Side-chain choices in a minibinder against a nuclease-associated DNA-binding protein

A surface that mixes exposed hydrophobic groups with lysines poses a chemical problem: a binder must cover the nonpolar patches without stripping water from charges it cannot pair. The target here, Nuclease-associated modular DNA-binding 1 domain-containing protein, presented such a surface, formed mostly by helices.

Target sequence: MVDMQEFCYLENWYRTTYPDLYSAYDFLNDDGCPDGETATAKYKKLQAMIKEMRASYHKPGQSVDNFAIEADIYKKQKEALEQGKSWHWVIENVPISRSSYLYHVRKNGALKVMHKKIPSIVEKPGIKITVKDLKLGKVMHYNSIQAAERALGFTHRTLHNYLKRRSKKPYLGRYEVERG

The 94-residue starting minibinder met it with a strand, a loop and two helices.

Starting sequence: MEEVSSDGGAEAYFDLDKGELKSTITDPEDGEIYEIEFNIPLTKNTLKDIEKLNFAFEIIIDVAKIAGVPEEKQEALYKFKLKALKRVLERAKQ

Modelled complex:
């Protein structure tokens, strides 16, 4: 039985560290293996887990559903939140009308939370931050400390103050945070 | 109807037979309630079903984090995600 905690950790790590190689679970062919001993070991373990979970046909889905539409909206909302872009930018970068976007935002509480957190105007660039979530394996990039605080649900200025203290311990015992 | 995580402020419910994932997230500062629903009916493609369900839960957990839900409740949602994914895999082997 595949360990789902380890699977989710490795999937998060690969998807966020090598986004150019990621293609859903099809990324596990020959040209998707990353360089480096540790990265190759993680990739091979993830590949083995995926192969074990394959129990039926693996063919492209052709059905259109609201999950796909709302997933695409969420991806753009998350990009805007992380990069300090406006909700106008989100609307311009999804393949649906403004009224359809607002309809989904009203009906799906997840999209509503994201929309409320995204600024109405483009934010000025700040100090770029890379955050590694040691528990979940995610690697995240933000254009400012404030963007990181919003996206990670931290109280205003707490990450800023942590970085000023130059602590050698992970933030909240969980996040490795680096400028750049 | 299956009962699942029921913890005030961050609740989730997954009906394996109907493929219904529902969640209620409460903002702890103002008490606003956010209702989230995804329909992910199970198919013959188990790996694709796992991919969709994993992503839907990731959205719910990210939203809980952004809304300011306490970390222990975020952890409960994550543990529930792992249980739900395991159930989908186990059902596919029957």
């Amino acid at each position: 039985m595949v360990d789902m905690q380890e699977f989710c950790y490795l999937e998060n790590w690969y998807r966020t560290t090598y986004p150019d190689l990621y293609s859903a679970y099809d990324f596990l062919n020959d040209d998707g293996c990353p360089d480096g001993e540790t990265a190759t070991a993680k990739y091979k373990k993830l590949q083995a887990m995926i192969k074990e979970m394959r129990a039926s046909y693996h063919k492209p889905g052709q059905s259109v559903d609201n999950f796909a539409i709302e997933a695409d909206i969420y991806k753009k909302q998350k990009e805007a939140l992380e990069q300090g872009k406006s909700w106008h930018w989100v609307i311009e970068n999804v393949p649906i009308s403004r009224s359809s976007y607002l309809y989904h935002v009203r009906k799906n509480g997840a999209l509503k939370v994201m929309h409320k957190k995204i600024p109405s105007i483009v934010e000025k660039p700040g100090i770029k931050i890379t955050v590694k979530d040691l528990k979940l394996g995610k690697v995240m990039h933000y254009n400012s400390i404030q963007a990181a605080e919003r996206a990670l649900g931290f109280t205003h200025r707490t990450l800023h103050n942590y970085l000023k203290r130059r602590s050698k311990k992970p933030y909240l015992g969980r996040y490795e945070v680096e400028r750049g | 109807m299956e009962e699942v995580s029921s913890d005030g402020g961050a609740e989730a419910y997954f009906d394996l037979d109907k493929g219904e994932l529902k969640s209620t997230i409460t903002d702890p500062e103002d008490g606003e309630i956010y209702e989230i629903e995804f329909n992910i009916p199970l198919t013959k493609n188990t790996l694709k079903d796992i991919e969709k369900l994993n992503f839907a839960f990731e959205i719910i957990i990210d939203v809980a984090k952004i809304a300011g839900v306490p970390e222990e409740k975020q952890e409960a949602l994550y543990k529930f995600k792992l249980k739900a994914l395991k159930r989908v895999l186990e059902r596919a082997k029957q």

All structures were computed, and each outcome reflects a prediction about the interface rather than a measurement of affinity. Each variant was made from the baseline, the best design up to that point, and compared with it.

The replacement I66->M, in the binder's first helix, was predicted to be strongly deleterious. I66 had rested against target M114, K117 and A151, whereas the methionine variant could not be placed reliably on the target. A compact, branched side chain may have fitted better than a long, flexible one.

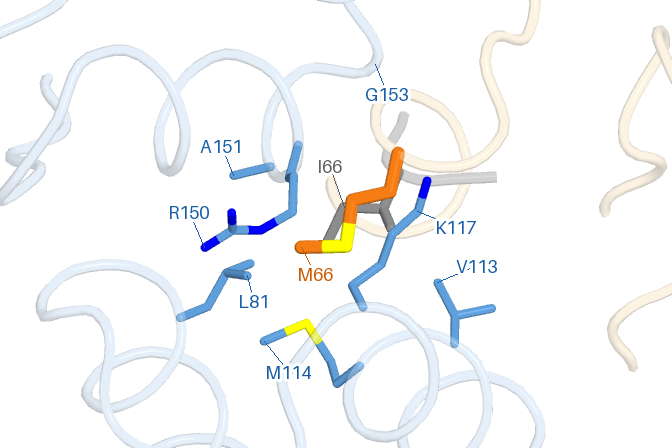
I66->M is shown with the old side chain in gray, the new one in orange and target residues, including M114, K117 and A151, in blue. Only one of the repeated predictions is pictured each time, with dashes for its possible hydrogen bonds; the discussion ignores those that don't recur across predictions.

E71->R, in the binder's second helix, scored below the baseline. The glutamate had formed a salt bridge with target R174, and the variant had no dependable binding geometry. Exchanging attraction for repulsion between arginines was a plausible cause.

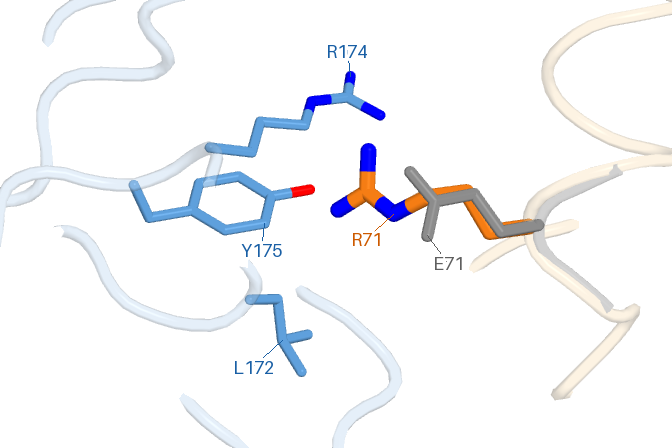
E71->R is shown near target L172, R174 and Y175, with the variant laid onto the earlier design's pose.

V63->A, in the first helix, was predicted to be neutral and was not kept. Valine had touched target A110 and V113, while alanine reached only A110. Binder I66 picked up contact with V113, which perhaps compensated.

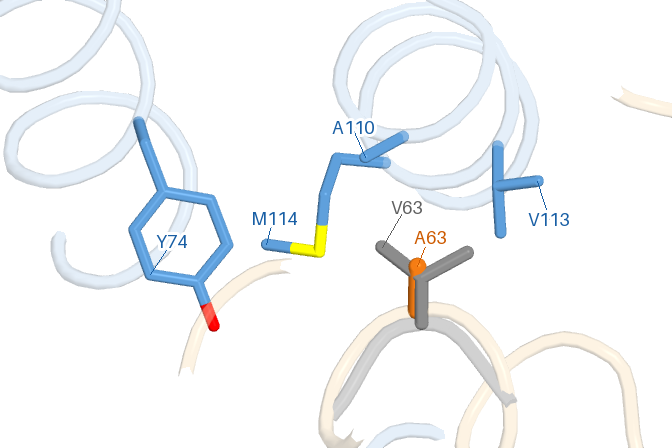
V63->A is shown among target Y74, A110, V113 and M114.

With E37->P, in the binder's fourth strand, predicted affinity increased. Glutamate had only grazed target N108, but proline settled against it. Elsewhere, binder K48 and L82 gained contacts with target Y25 and C8, respectively, and binder N54 formed a hydrogen bond to target E11. Proline restricts the backbone and may have steadied the strand in a suitable shape. This variant became the baseline.

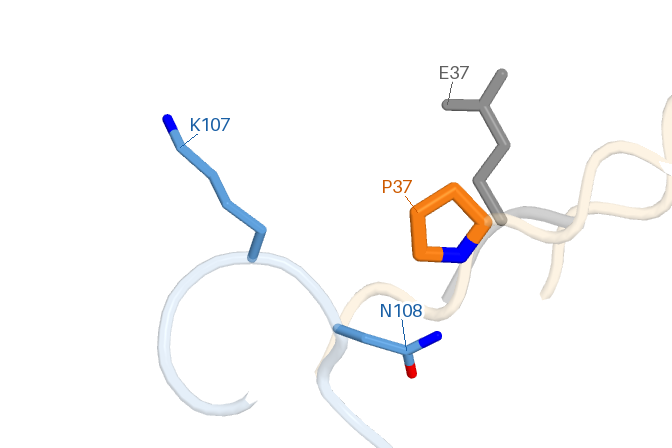
E37->P is shown beside target K107 and N108.

The pair E32->A and Y78->F scored about level with the baseline and was set aside. Binder E32 had made salt bridges to target K112 and K116, and binder Y78 had touched target L136; neither new residue held a lasting contact. The binder shifted, and a new salt bridge from its E71 to target K135 may have offset some of the losses.

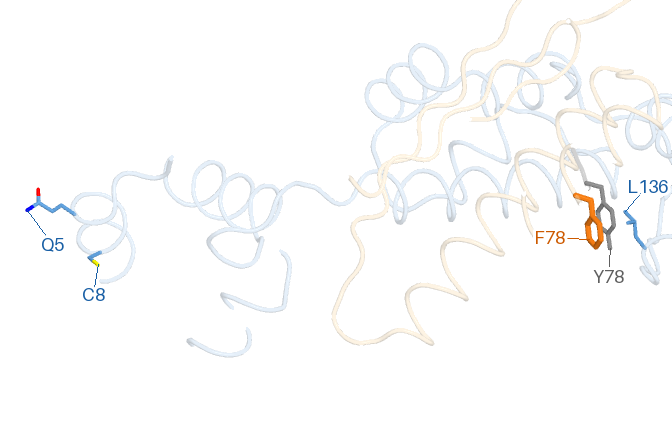
Y78->F is shown with target Q5, C8 and L136.

E32->H, in the fourth strand, left predicted affinity essentially unchanged and was not retained. Histidine merely brushed target K112, and the salt bridges to K112 and K116 disappeared. Together with the alanine variant, this suggested that those bridges contributed little, as is common where water competes for exposed charges.

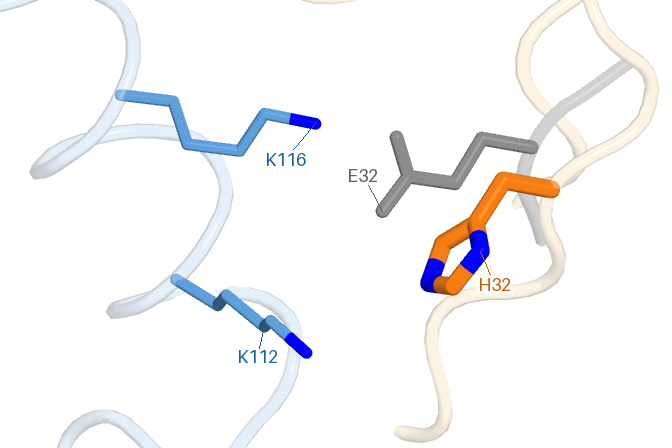
E32->H is shown next to target K112 and K116.

Combining I59->F and D62->G in the first helix was predicted to be strongly deleterious. Both original residues had lain against target Y74, and D62 had also made a hydrogen bond to it and a salt bridge to target K78. The variant yielded no trustworthy arrangement. Phenylalanine could have crowded the tyrosine, or glycine could have cost polar contacts and helix stability, but the effects were not separated.

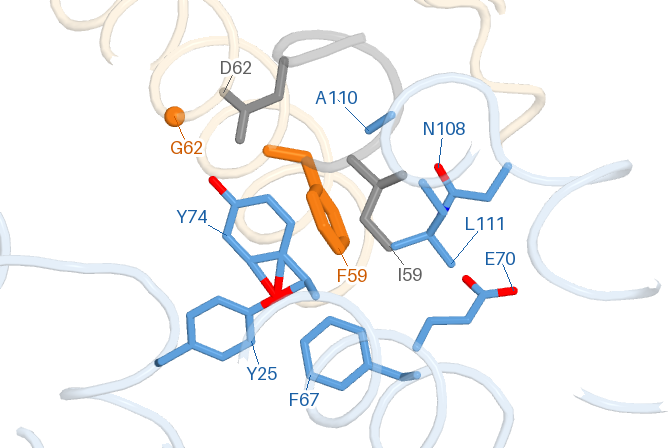
I59->F and D62->G are shown with target residues including F67, E70, Y74 and A110.

The variant carrying P37->E and I66->K scored far below the baseline. Binder P37 had contacted target N108, and binder I66 had contacted M114, K117 and A151; the new complex was too uncertain to interpret. The first replacement undid an earlier gain, and the second probably brought a positive charge near target M114 and K117. Both may have contributed.

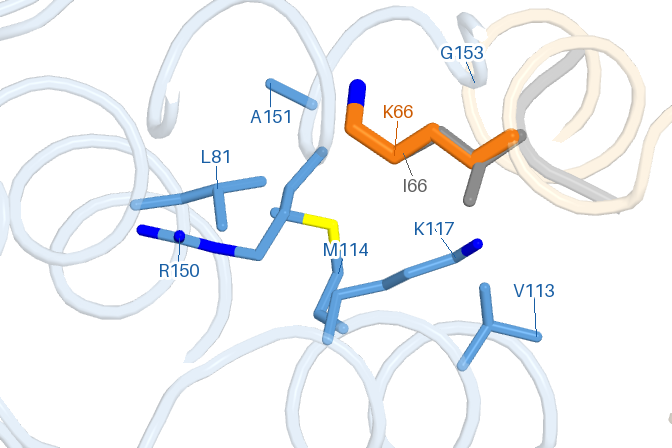
I66->K is shown with target residues including V113, M114, K117 and R150.

Predicted affinity decreased with P37->I and L47->R. Proline had touched target N108, and L47, in the first helix, had touched target I50 and R54. Neither successor kept a stable contact, and the binder moved, losing hydrogen bonds to target E11 and Y175. Loss of proline's rigidity or repulsion from target R54 could have been responsible.

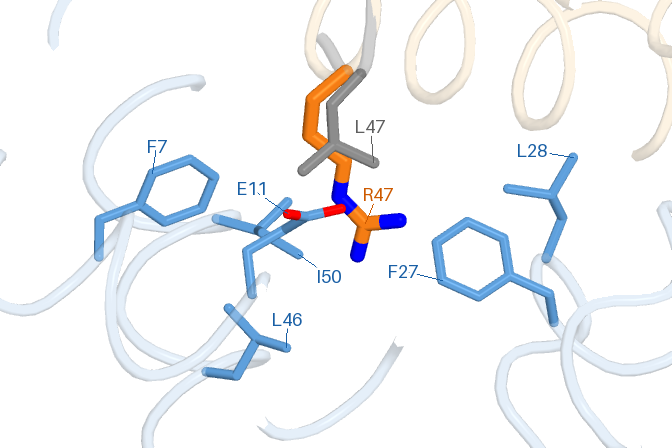
L47->R is shown near target F7, E11, F27 and I50, with the old binder laid onto the new pose.

Together, E58->A and A92->S were predicted to be neutral, and the baseline stood. Binder E58 had formed salt bridges with target R15 and K138, whereas alanine met target A24 in a shifted pose. In the second helix, serine lost the contact that A92 had made with target Y57. These original contacts appeared dispensable.

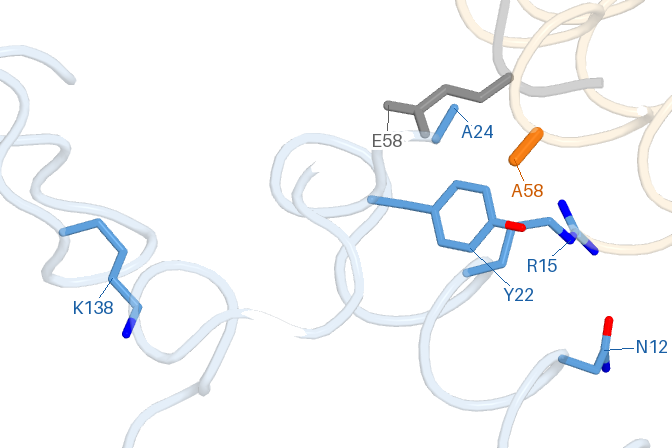
E58->A is shown with target residues including R15, A24 and K138.

D62->T with E75->F made no appreciable difference to predicted affinity and was not carried forward. Threonine only skimmed target Y74, giving up aspartate's hydrogen bond to it and the salt bridge to K78. Phenylalanine lost the bridge from binder E75 to target K135, and the pose changed. Aspartate at position 62 thus seemed inessential, so its lost contacts alone were unlikely to explain the earlier glycine-containing variant.

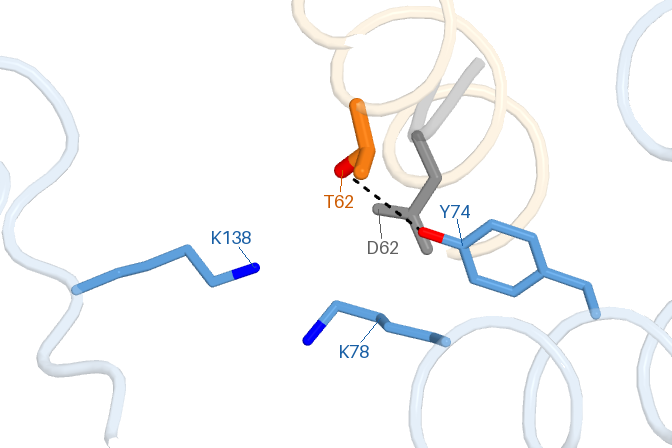
D62->T is shown beside target Y74, K78 and K138.

K65->Y, in the first helix, caused a large decrease in predicted affinity. Although close to the like charge of target R174, lysine had made a salt bridge to D133, a hydrogen bond to Y175 and a packing contact with L152. Tyrosine kept only a faint contact with L152, and binder E58 lost its bridge to target K138. A neutral ring presumably could not substitute for an amine on a flexible chain.

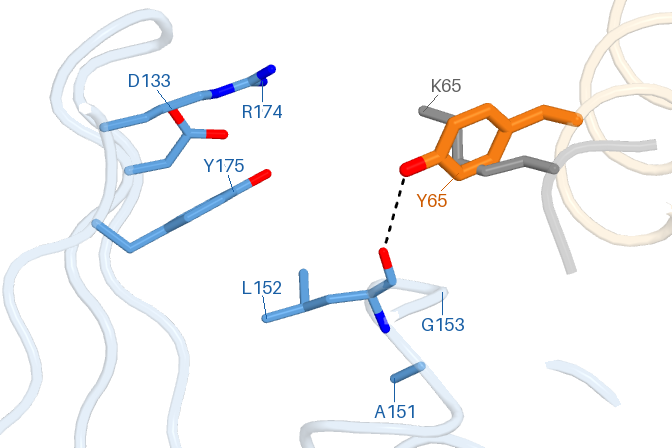
K65->Y is shown with target residues including D133, L152, R174 and Y175.

The combination of F55->I and L82->E scored above the baseline. In the first helix, phenylalanine had spanned target F67, A71 and K75, while isoleucine touched only F67. In the second, leucine had met target M4, Q5 and C8, while glutamate had no persistent partner. The binder shifted and shed other interactions too, so the contacts did not explain the gain, and neither replacement could be credited alone. Both entered the baseline.

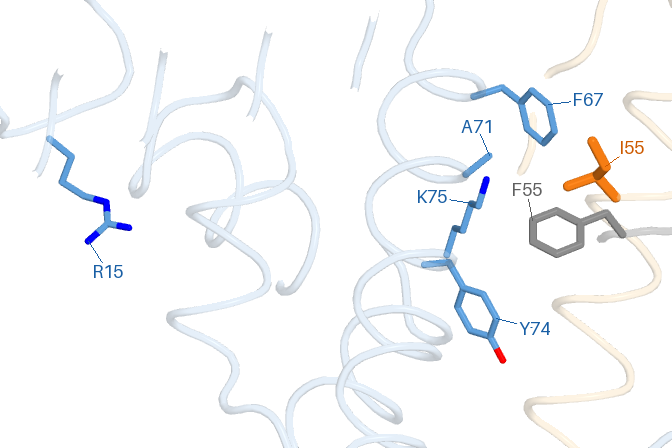
F55->I is shown with target residues including F67, A71, Y74 and K75.

K52->R with A67->L, both in the first helix, was predicted to be beneficial. Arginine preserved lysine's contact with target F67 and added a salt bridge to target D65. Leucine reached target V113, whereas alanine had lacked a regular partner. Binder P37 also gained a backbone hydrogen bond to target N108, although binder I66 and E71 lost contact with target M114 and R174, respectively. The new charge pair, the added nonpolar cover or both may have helped, and this variant became the baseline.

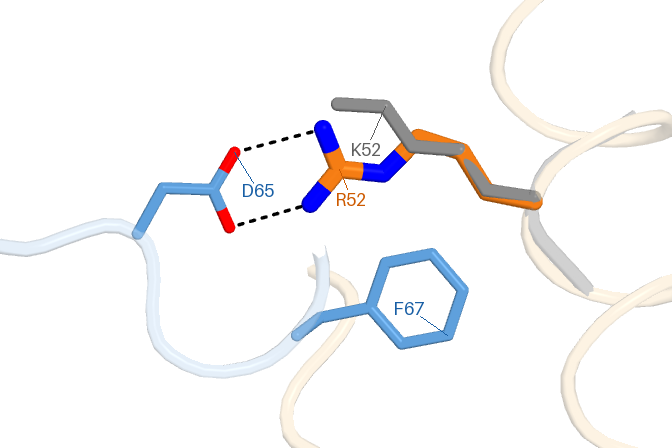
K52->R is shown beside target D65 and F67, with the old binder laid onto the new pose.

I36->R, in the fourth strand, scored far below the baseline. Isoleucine had covered target G109 and A110, but arginine scarcely reached G109. The binder was displaced, and its P37 no longer rested on target N108. The small glycine and alanine probably required a close nonpolar fit and offered nothing to balance a bulky cation.

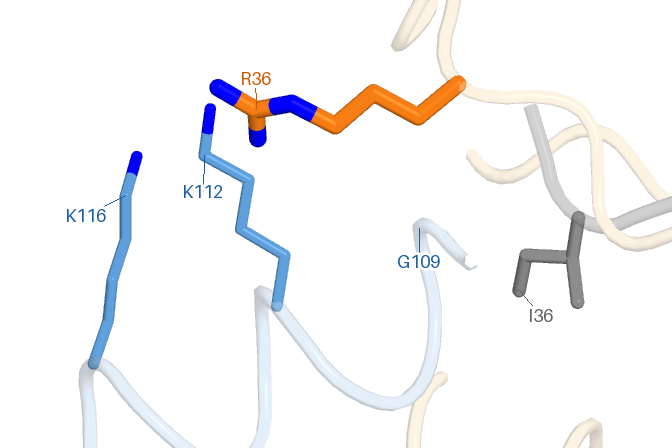
I36->R is shown near target G109, K112 and K116, with the old binder laid onto the new pose.

The best design overall carried E37->P, K52->R, F55->I, A67->L and L82->E. It scored far above the starting design, and its interface was modelled with confidence.

Final sequence: MEEVSSDGGAEAYFDLDKGELKSTITDPEDGEIYEIPFNIPLTKNTLKDIERLNIAFEIIIDVAKILGVPEEKQEALYKFKEKALKRVLERAKQ

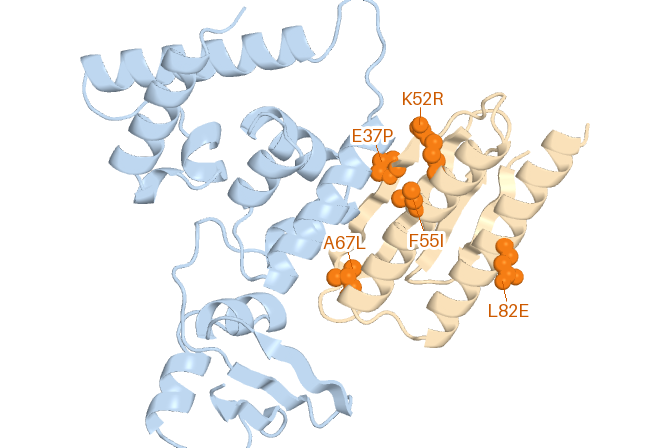
The final complex is shown with the target in pale blue, the binder in pale orange and side chains that differ from the start as orange spheres.

The predictions favored nonpolar cover bordered by polar contacts. On the binder strand, Y34 lay against target G109, K112 and V113, the E35 backbone paired with that of G109, I36 covered G109 and A110, and proline at 37 met N108. Binder F38, I40, I55 and A56 surrounded target F67, with binder R52 bridging to target D65 at the rim. Further along the helix, aliphatic I59, V63 and L67 covered target A71, Y74, A110 and V113, and branched I66 met target K117. Support for R52 with L67, and for I55 with E82, applied to each pair only.

The predictions disfavored arginine at binder position 36, methionine at 66, tyrosine at 65 and charge reversal at 71, although K65 and E71 were tested in earlier poses and were not among the final contacts. They also disfavored I59->F with D62->G, and removal of P37 alongside I66->K or L47->R. Salt bridges from binder E32, E58, D62 and E75 could be surrendered with little predicted change in the variants tried, so close fit along the strand and first helix appeared to matter more than keeping every charge pair.